# A nanobody at the strand face of a FeoA protein

The starting design is a 117-residue nanobody that lays its framework against the strands of a FeoA family protein from Coriobacteriia, with CDR3 running alongside one of them.

Target sequence: MSKLSDAATGDVAVISGVEGDARFVGRVTSIGLTVGCEVQVLQNVRKRPVLVYGRDSVIAVDAEDCARIDVQVRS

Starting nanobody: QLQLVESGGGLVQAGGSLRLSCTASGSTYWMGWFRQGPGKEREFVASIYVEDGSTYYVDSVKGRFTISRDNAKNTLYLQMNSLKSEDTAVYYCAAAADLRDFAIDHWGKGTRVTVSS

Predicted structure:
């Protein structure tokens, strides 16, 4: 099991879980980062938010939040 | 309400060059180019982080396309060299103005690039 924080720039990943309190889970869900959602990692570089493209939107997720989002990276 | 206006598209022969521009009406944190070819989904092309100018390119354009930004003009550029027919698409400018929200959804209307053989 990987975290979104572990996905590399250019990876395509599928959301497999969101860990956190109800407020966090609700926010991530409301923007469309739900289990089964496919995202492309546009940029994951040290000391910056991870940028993903999914559901026709660019979404920025800070590093702390990325560590709470489970993904399966497609190979 | 950030507005993005693209320009510079057109018809060009394979092997030729075009320079796309995108002017932003306000502050941005990240800017990028996407494109959508006929019958295809929109795909990422290149991006730039405004603070330090670091860039990323999809492999298919590396060495041919250069993304840059003029901070004084709030303008993003995409220099496209050695164009191929597969580069034919509507090119969209995208921007992130604020990273407090998870969704960053500021898009231009697009500019059409046609590469003929």

Numbering is sequential along each chain and follows no antibody scheme. All structures and outcomes here come from computation, not experiment.

In the middle of the interface, binder Trp30 rests on target Leu42, Leu51 and Val58 and hydrogen-bonds to target Gln43. Binder Phe34 and Trp107 cover target Tyr53. In CDR3, Phe102 and Ile104 pair their backbones with target Ala60 and Val58, respectively. Salt bridges join binder Arg42 to target Asp56 and binder Asp52 to target Arg48.

Each step mutates the best design so far, which I call the reference, and is judged against it.

## CDR3 beside the target's helices

Step 1 is F102G, which the model says likely enhances binding. The binder's phenyl ring had leaned on target Arg27, Val28 and Ile31. Glycine gives up that packing but keeps the backbone bond to target Ala60. Meanwhile, binder Asp101 gains a salt bridge to target Arg27, and binder Asp105 a hydrogen bond to the backbone of target Val58. Perhaps the more flexible loop settles better against the strand. This becomes the reference.

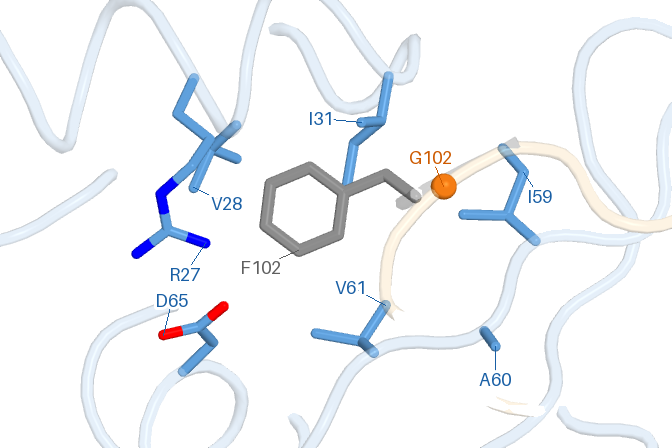
F102G beside target Arg27, Val28, Ile31 and Ala60, with the old side chain in gray, the new residue in orange and the target in blue. Here and below, any dashes link polar atoms that lie close in one sampled model; some don't hold up in repeat predictions, and the text doesn't count them.

Step 2, G102T, gives a predicted loss of affinity. Threonine loses the backbone bond to target Ala60 and finds no lasting contact, while binder Trp30 comes off target Val58. A beta-branched residue may be unable to adopt the conformation that glycine takes here. Gly102 stays.

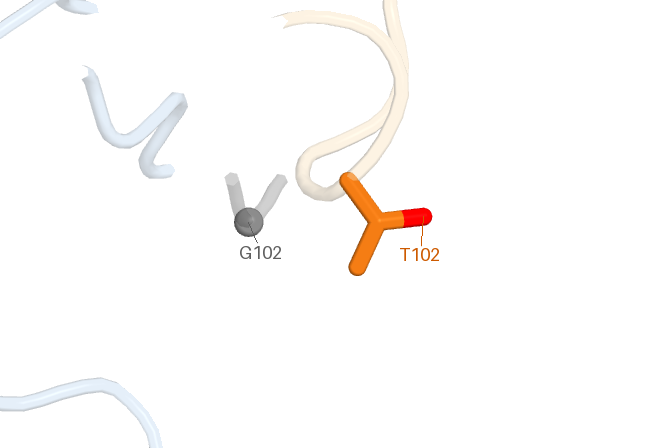
G102T, with the old binder laid onto the new pose and no target residue near enough to draw.

Step 3 combines D101F and G102L, and the predicted outcome is lower affinity. Binder Asp101 had bridged to target Arg27 and bonded to the backbone of target Asp62, despite nearby negative charge. Phenylalanine replaces these polar links with packing against target Arg27 and Ile31, while leucine only grazes the strand and loses the bond to target Ala60. Either mutation could be responsible, and neither is kept.

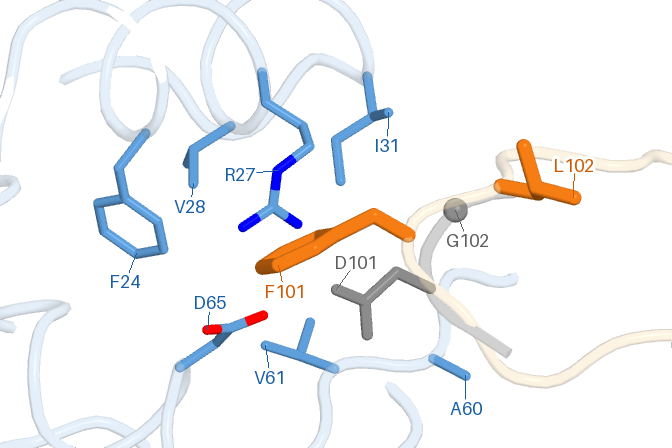
D101F and G102L among target Arg27, Ile31, Ala60 and Asp65.

Step 4 makes R100M, G102F and I104L, a variant expected to bind more weakly than the reference. Binder Gly102 and Ile104 had supplied the backbone pairing, while Arg100 only brushed target Ala60. The model cannot place the new variant reliably, so contacts offer no explanation. The reference stands.

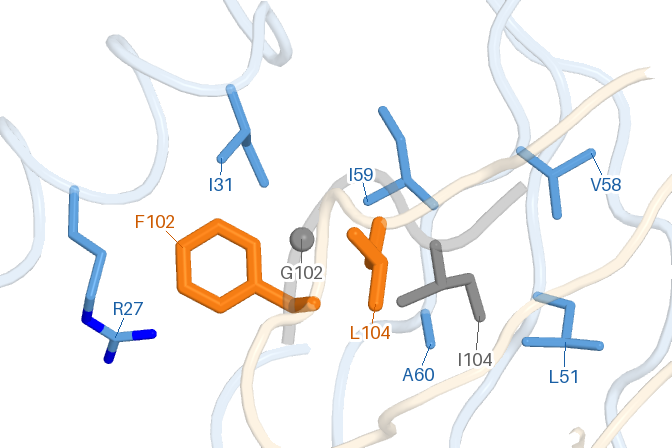
G102F and I104L with target Arg27, Ile31, Val58 and Ala60.

Step 5 pairs D101S with D105T, which if tested should come out level with the reference. Binder Ser101 gives up the salt bridge to target Arg27, but keeps the bond to the backbone of target Asp62 and adds one to target Asp65. Binder Thr105 still bonds to the backbone of target Val58. Losing an attraction and relieving repulsion from those two target aspartates may roughly cancel. The pair is not carried forward.

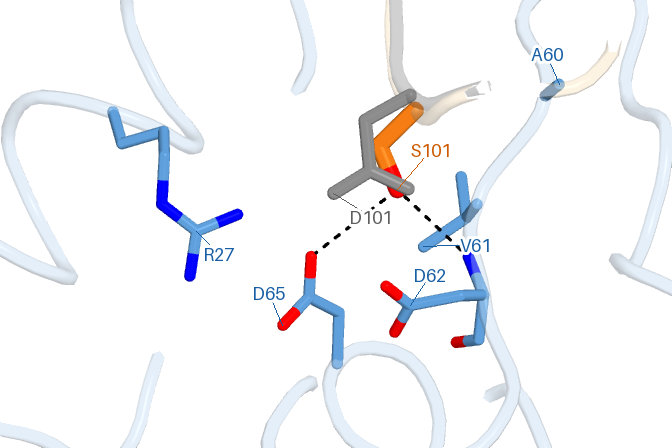
D101S beside target Arg27, Asp62 and Asp65.

## Along the strand at target Val58

Step 6 brings A103S and I104E, and by the model's account they likely improve binding. Binder position 103 makes only glancing contact before and after. Glu104 keeps the backbone bond and packing with target Val58, presumably using its methylenes, but leaves target Ala60. Elsewhere, binder Tyr29 settles on target Pro49 and Leu51, while binder Asp52 loses its bridge to target Arg48. The local contacts do not readily explain the gain. Both mutations enter the reference.

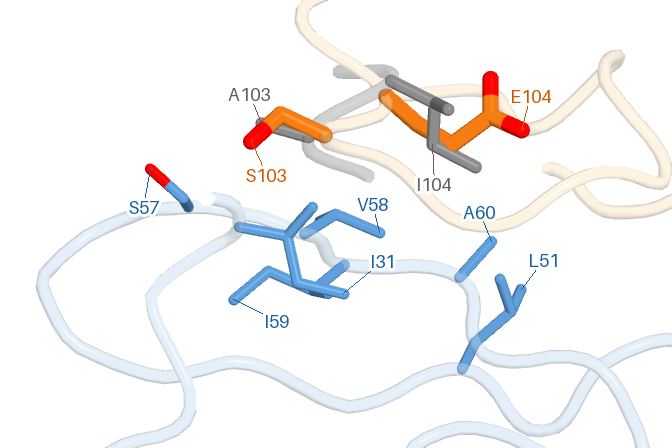
A103S and I104E along target Ser57, Val58, Ile59 and Ala60.

Step 7, D101I with E104I, gives a large predicted drop in affinity. Binder Ile101 lies against target Pro49 and Ala60 through Asp62, but its side chain cannot form aspartate's salt bridge or hydrogen bond. Restoring binder Ile104 recovers contact with target Ala60, yet binder Tyr29 loses its packing. Extra hydrophobic contact seems a poor trade for what is lost, and both mutations are dropped.

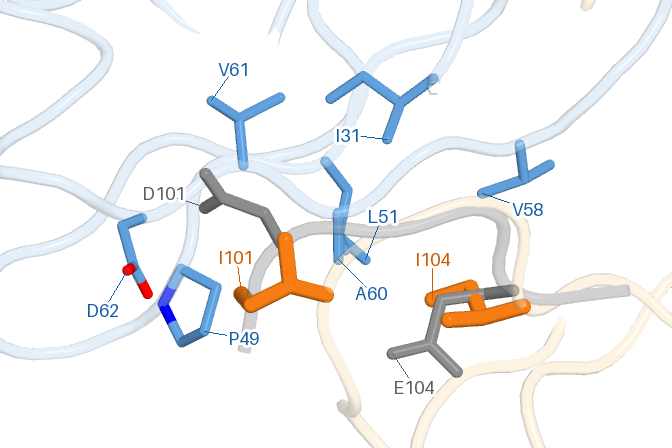
D101I and E104I with target Pro49, Val58, Ala60 and Asp62.

For step 8, Y56H with D101I, the predicted outcome is a loss of affinity. Binder His56 touches target Thr9 and Gly10 just as tyrosine did. Binder Ile101 retains only packing on target Val61, without the polar links to target Arg27 and Asp62. That casts suspicion on the isoleucine, although it is never tried alone. The reference is unchanged.

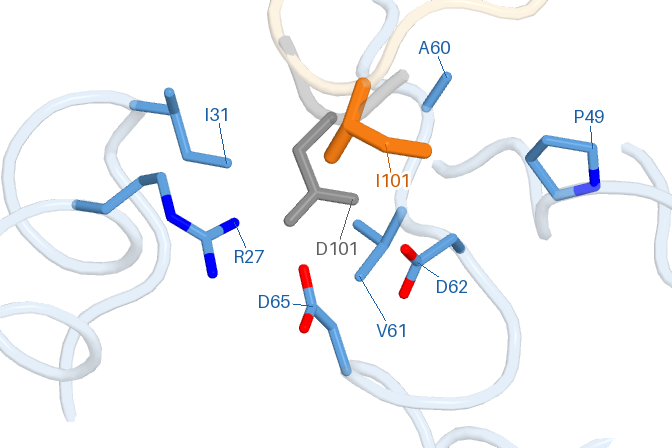
D101I near target Arg27, Val61 and Asp62.

## Around target Pro49 and Leu51

Step 9 makes Y56N, D98S and L99W, a variant predicted to bind about as well as the reference. Binder Leu99 had rested on target Pro49. In a shifted pose, tryptophan reaches a hydrophobic patch formed by target Phe24, Val28, Ile31 and Val61. Binder Asn56 bonds to the backbone of target Leu42, and binder position 98 stays marginal. Losses elsewhere, including binder Phe34 against target Leu42, may offset the new contacts. None of the three is kept.

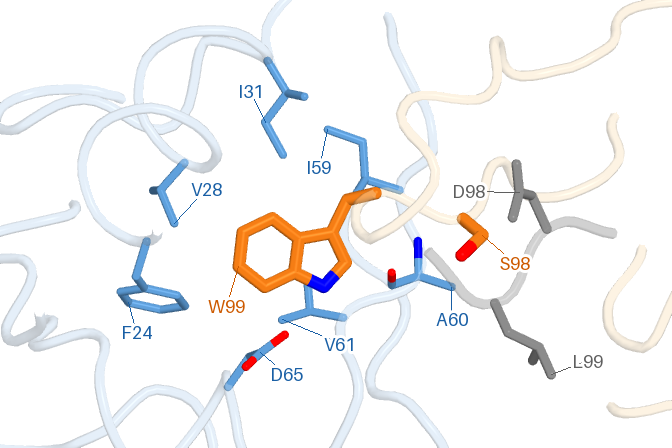
L99W and D98S near target Phe24, Val28, Ile31 and Val61, with the old binder laid onto the new pose.

Step 10 is Y29E with G102F, which in a test would be expected to match the reference. Binder Glu29 abandons target Pro49 and Leu51, and binder Phe102 exchanges the backbone bond to target Ala60 for packing on target Ile31. The pose moves, letting binder Trp30 and Asp52 recover their polar links to target Gln43 and Arg48, which may compensate. Phenylalanine thus appears tolerable in this setting, but the reference stays.

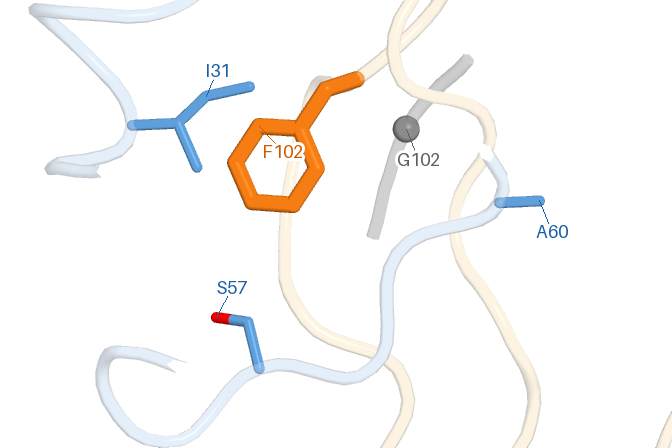
G102F with target Ile31, Ser57 and Ala60.

Step 11 combines Y29K and L99W, which the model suggests sharply diminish binding. Both original side chains had touched target Pro49, so replacing them together may remove too much support there. With no dependable pose for the variant, that remains a guess. Both are discarded.

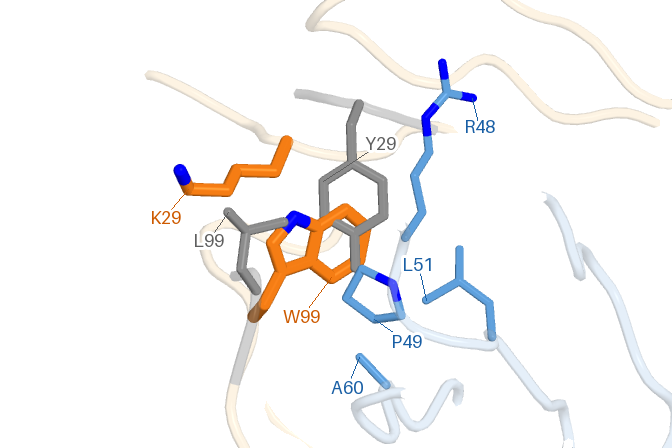
Y29K and L99W with target Arg48, Pro49 and Leu51.

Step 12, Y29F with Y49I, leads to lower predicted affinity. Binder Phe29 keeps target Leu51 but loses Pro49. Binder Tyr49 had spanned target Gln43, Val45 and Arg48, whereas isoleucine reaches only Gln43. Thinner coverage of this target loop is a plausible cause, and the reference keeps both tyrosines.

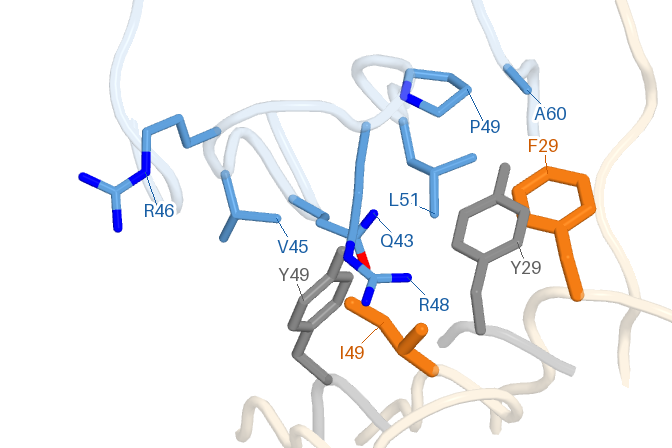
Y29F and Y49I beside target Gln43, Val45, Arg48, Pro49 and Leu51.

## The central patch and its acidic edge

For step 13, A96I with D101S, the prediction is a gain of affinity. Binder Ala96 had touched target Leu51, and the larger isoleucine reaches target Val58, where binder Trp30 also returns. Binder Ser101 loses the bridge to target Arg27 but hydrogen-bonds to target Asp62 and Asp65, placing a hydroxyl where a carboxylate had faced like charges. Binder Tyr29 lets go of the target, and binder Asp52 regains target Arg48. Since D101S was part of a neutral pair in step 5, I would not credit serine alone. Both join the reference.

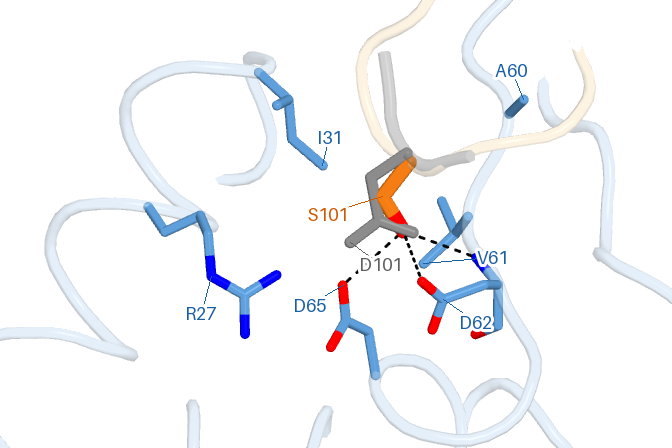
D101S with target Arg27, Val61, Asp62 and Asp65.

Step 14 makes Y49L and I96M, giving a binder modelled to be about as effective as the reference. Leucine preserves tyrosine's contacts with target Gln43 and Arg48, and methionine takes over from isoleucine on target Val58. Both sites seem to accept another hydrophobic side chain that covers the same surface. Neither mutation is retained.

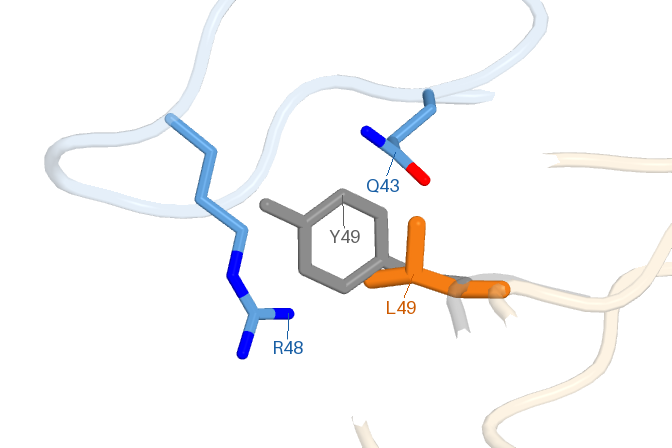
Y49L beside target Gln43 and Arg48.

Step 15 is W30V with I48S, which if tested should fall behind the reference. Binder Val30 holds only target Leu51, losing the indole's packing on target Leu42 and Val58 and its hydrogen bond to Gln43. Binder position 48 has no persistent target contact in either form. The missing indole is the obvious suspect, though serine might also loosen the nanobody's own core. The reference stands.

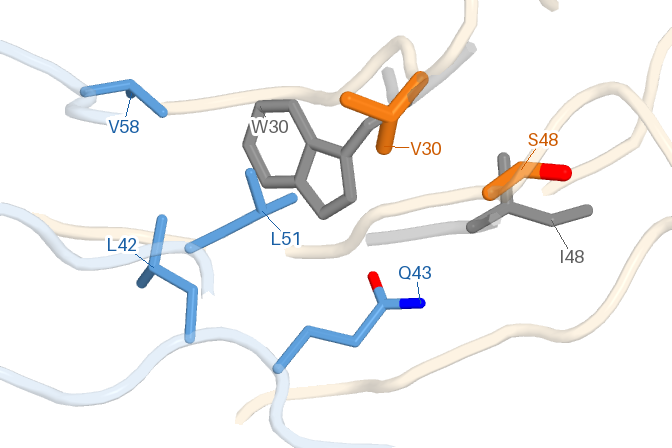
W30V and I48S with target Leu42, Gln43, Leu51 and Val58.

## CDR2 and target Arg48

Step 16 brings Y29E, E51D and S103A, which according to the model likely strengthen binding. Binder Glu51 had only skimmed target Arg48, but the shorter aspartate forms a salt bridge with it. Binder Glu29 and Ala103 make no lasting contact, and their predecessors made little or none. Binder Ser47 gains a hydrogen bond to target Gln43, and binder Tyr56 moves from target Thr9 onto Gln43 and Val45. The new bridge is a plausible explanation, although no variant isolates it. All three are kept.

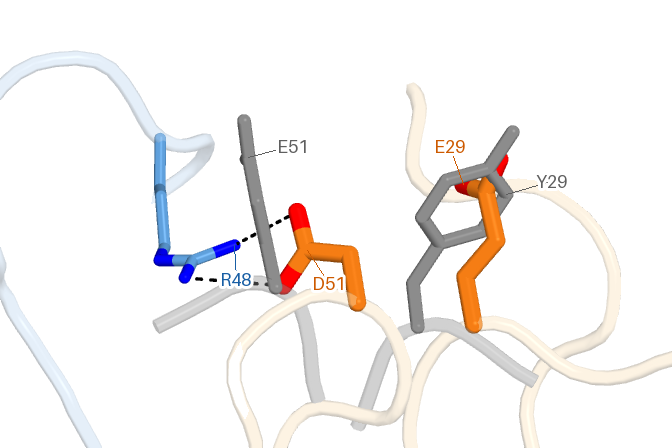
E51D and Y29E with target Arg48.

## What this target wants

The design from step 16 is the best overall, with a confidently modelled interface and far better predicted binding than the start. It carries Y29E, E51D, A96I, D101S, F102G and I104E, with position 103 back to alanine.

Final nanobody: QLQLVESGGGLVQAGGSLRLSCTASGSTEWMGWFRQGPGKEREFVASIYVDDGSTYYVDSVKGRFTISRDNAKNTLYLQMNSLKSEDTAVYYCAAIADLRSGAEDHWGKGTRVTVSS

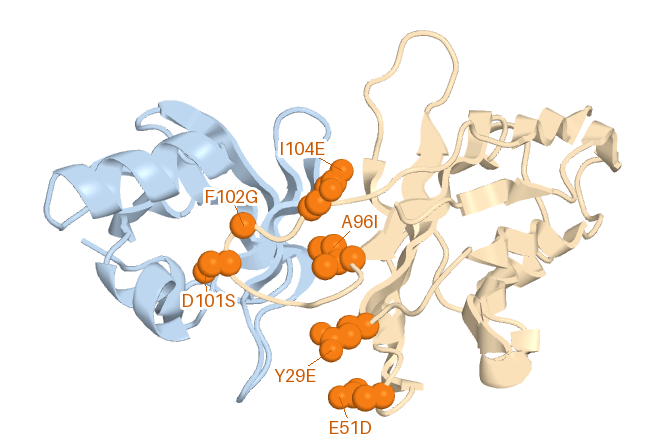
The whole final complex, with the target in pale blue, the binder in pale orange and side chains that differ from the start as orange spheres.

The predictions favor a hydrophobic center over target Leu42, Leu51, Tyr53 and Val58. The binder supplies a large aromatic at Trp30, further rings at Phe34, Phe44 and Trp107, and aliphatic side chains at 96 and 99. Alongside, they favor a CDR3 that hydrogen-bonds to the backbone of target Val58 and Ala60, with glycine at binder position 102 serving well.

At the edges, the favored design offers a small hydroxyl at 101 to target Asp62 and Asp65, aspartates at 51 and 52 to target Arg48, and a side chain at 49 that spans target Gln43 and Arg48.

On the binder, the predictions argue against threonine at 102 and, less directly because these came in combinations, against hydrophobic residues at 101, leucine at 102 and shrinking Trp30. Added bulk toward target Ile31 brings no predicted gain in any combination tried.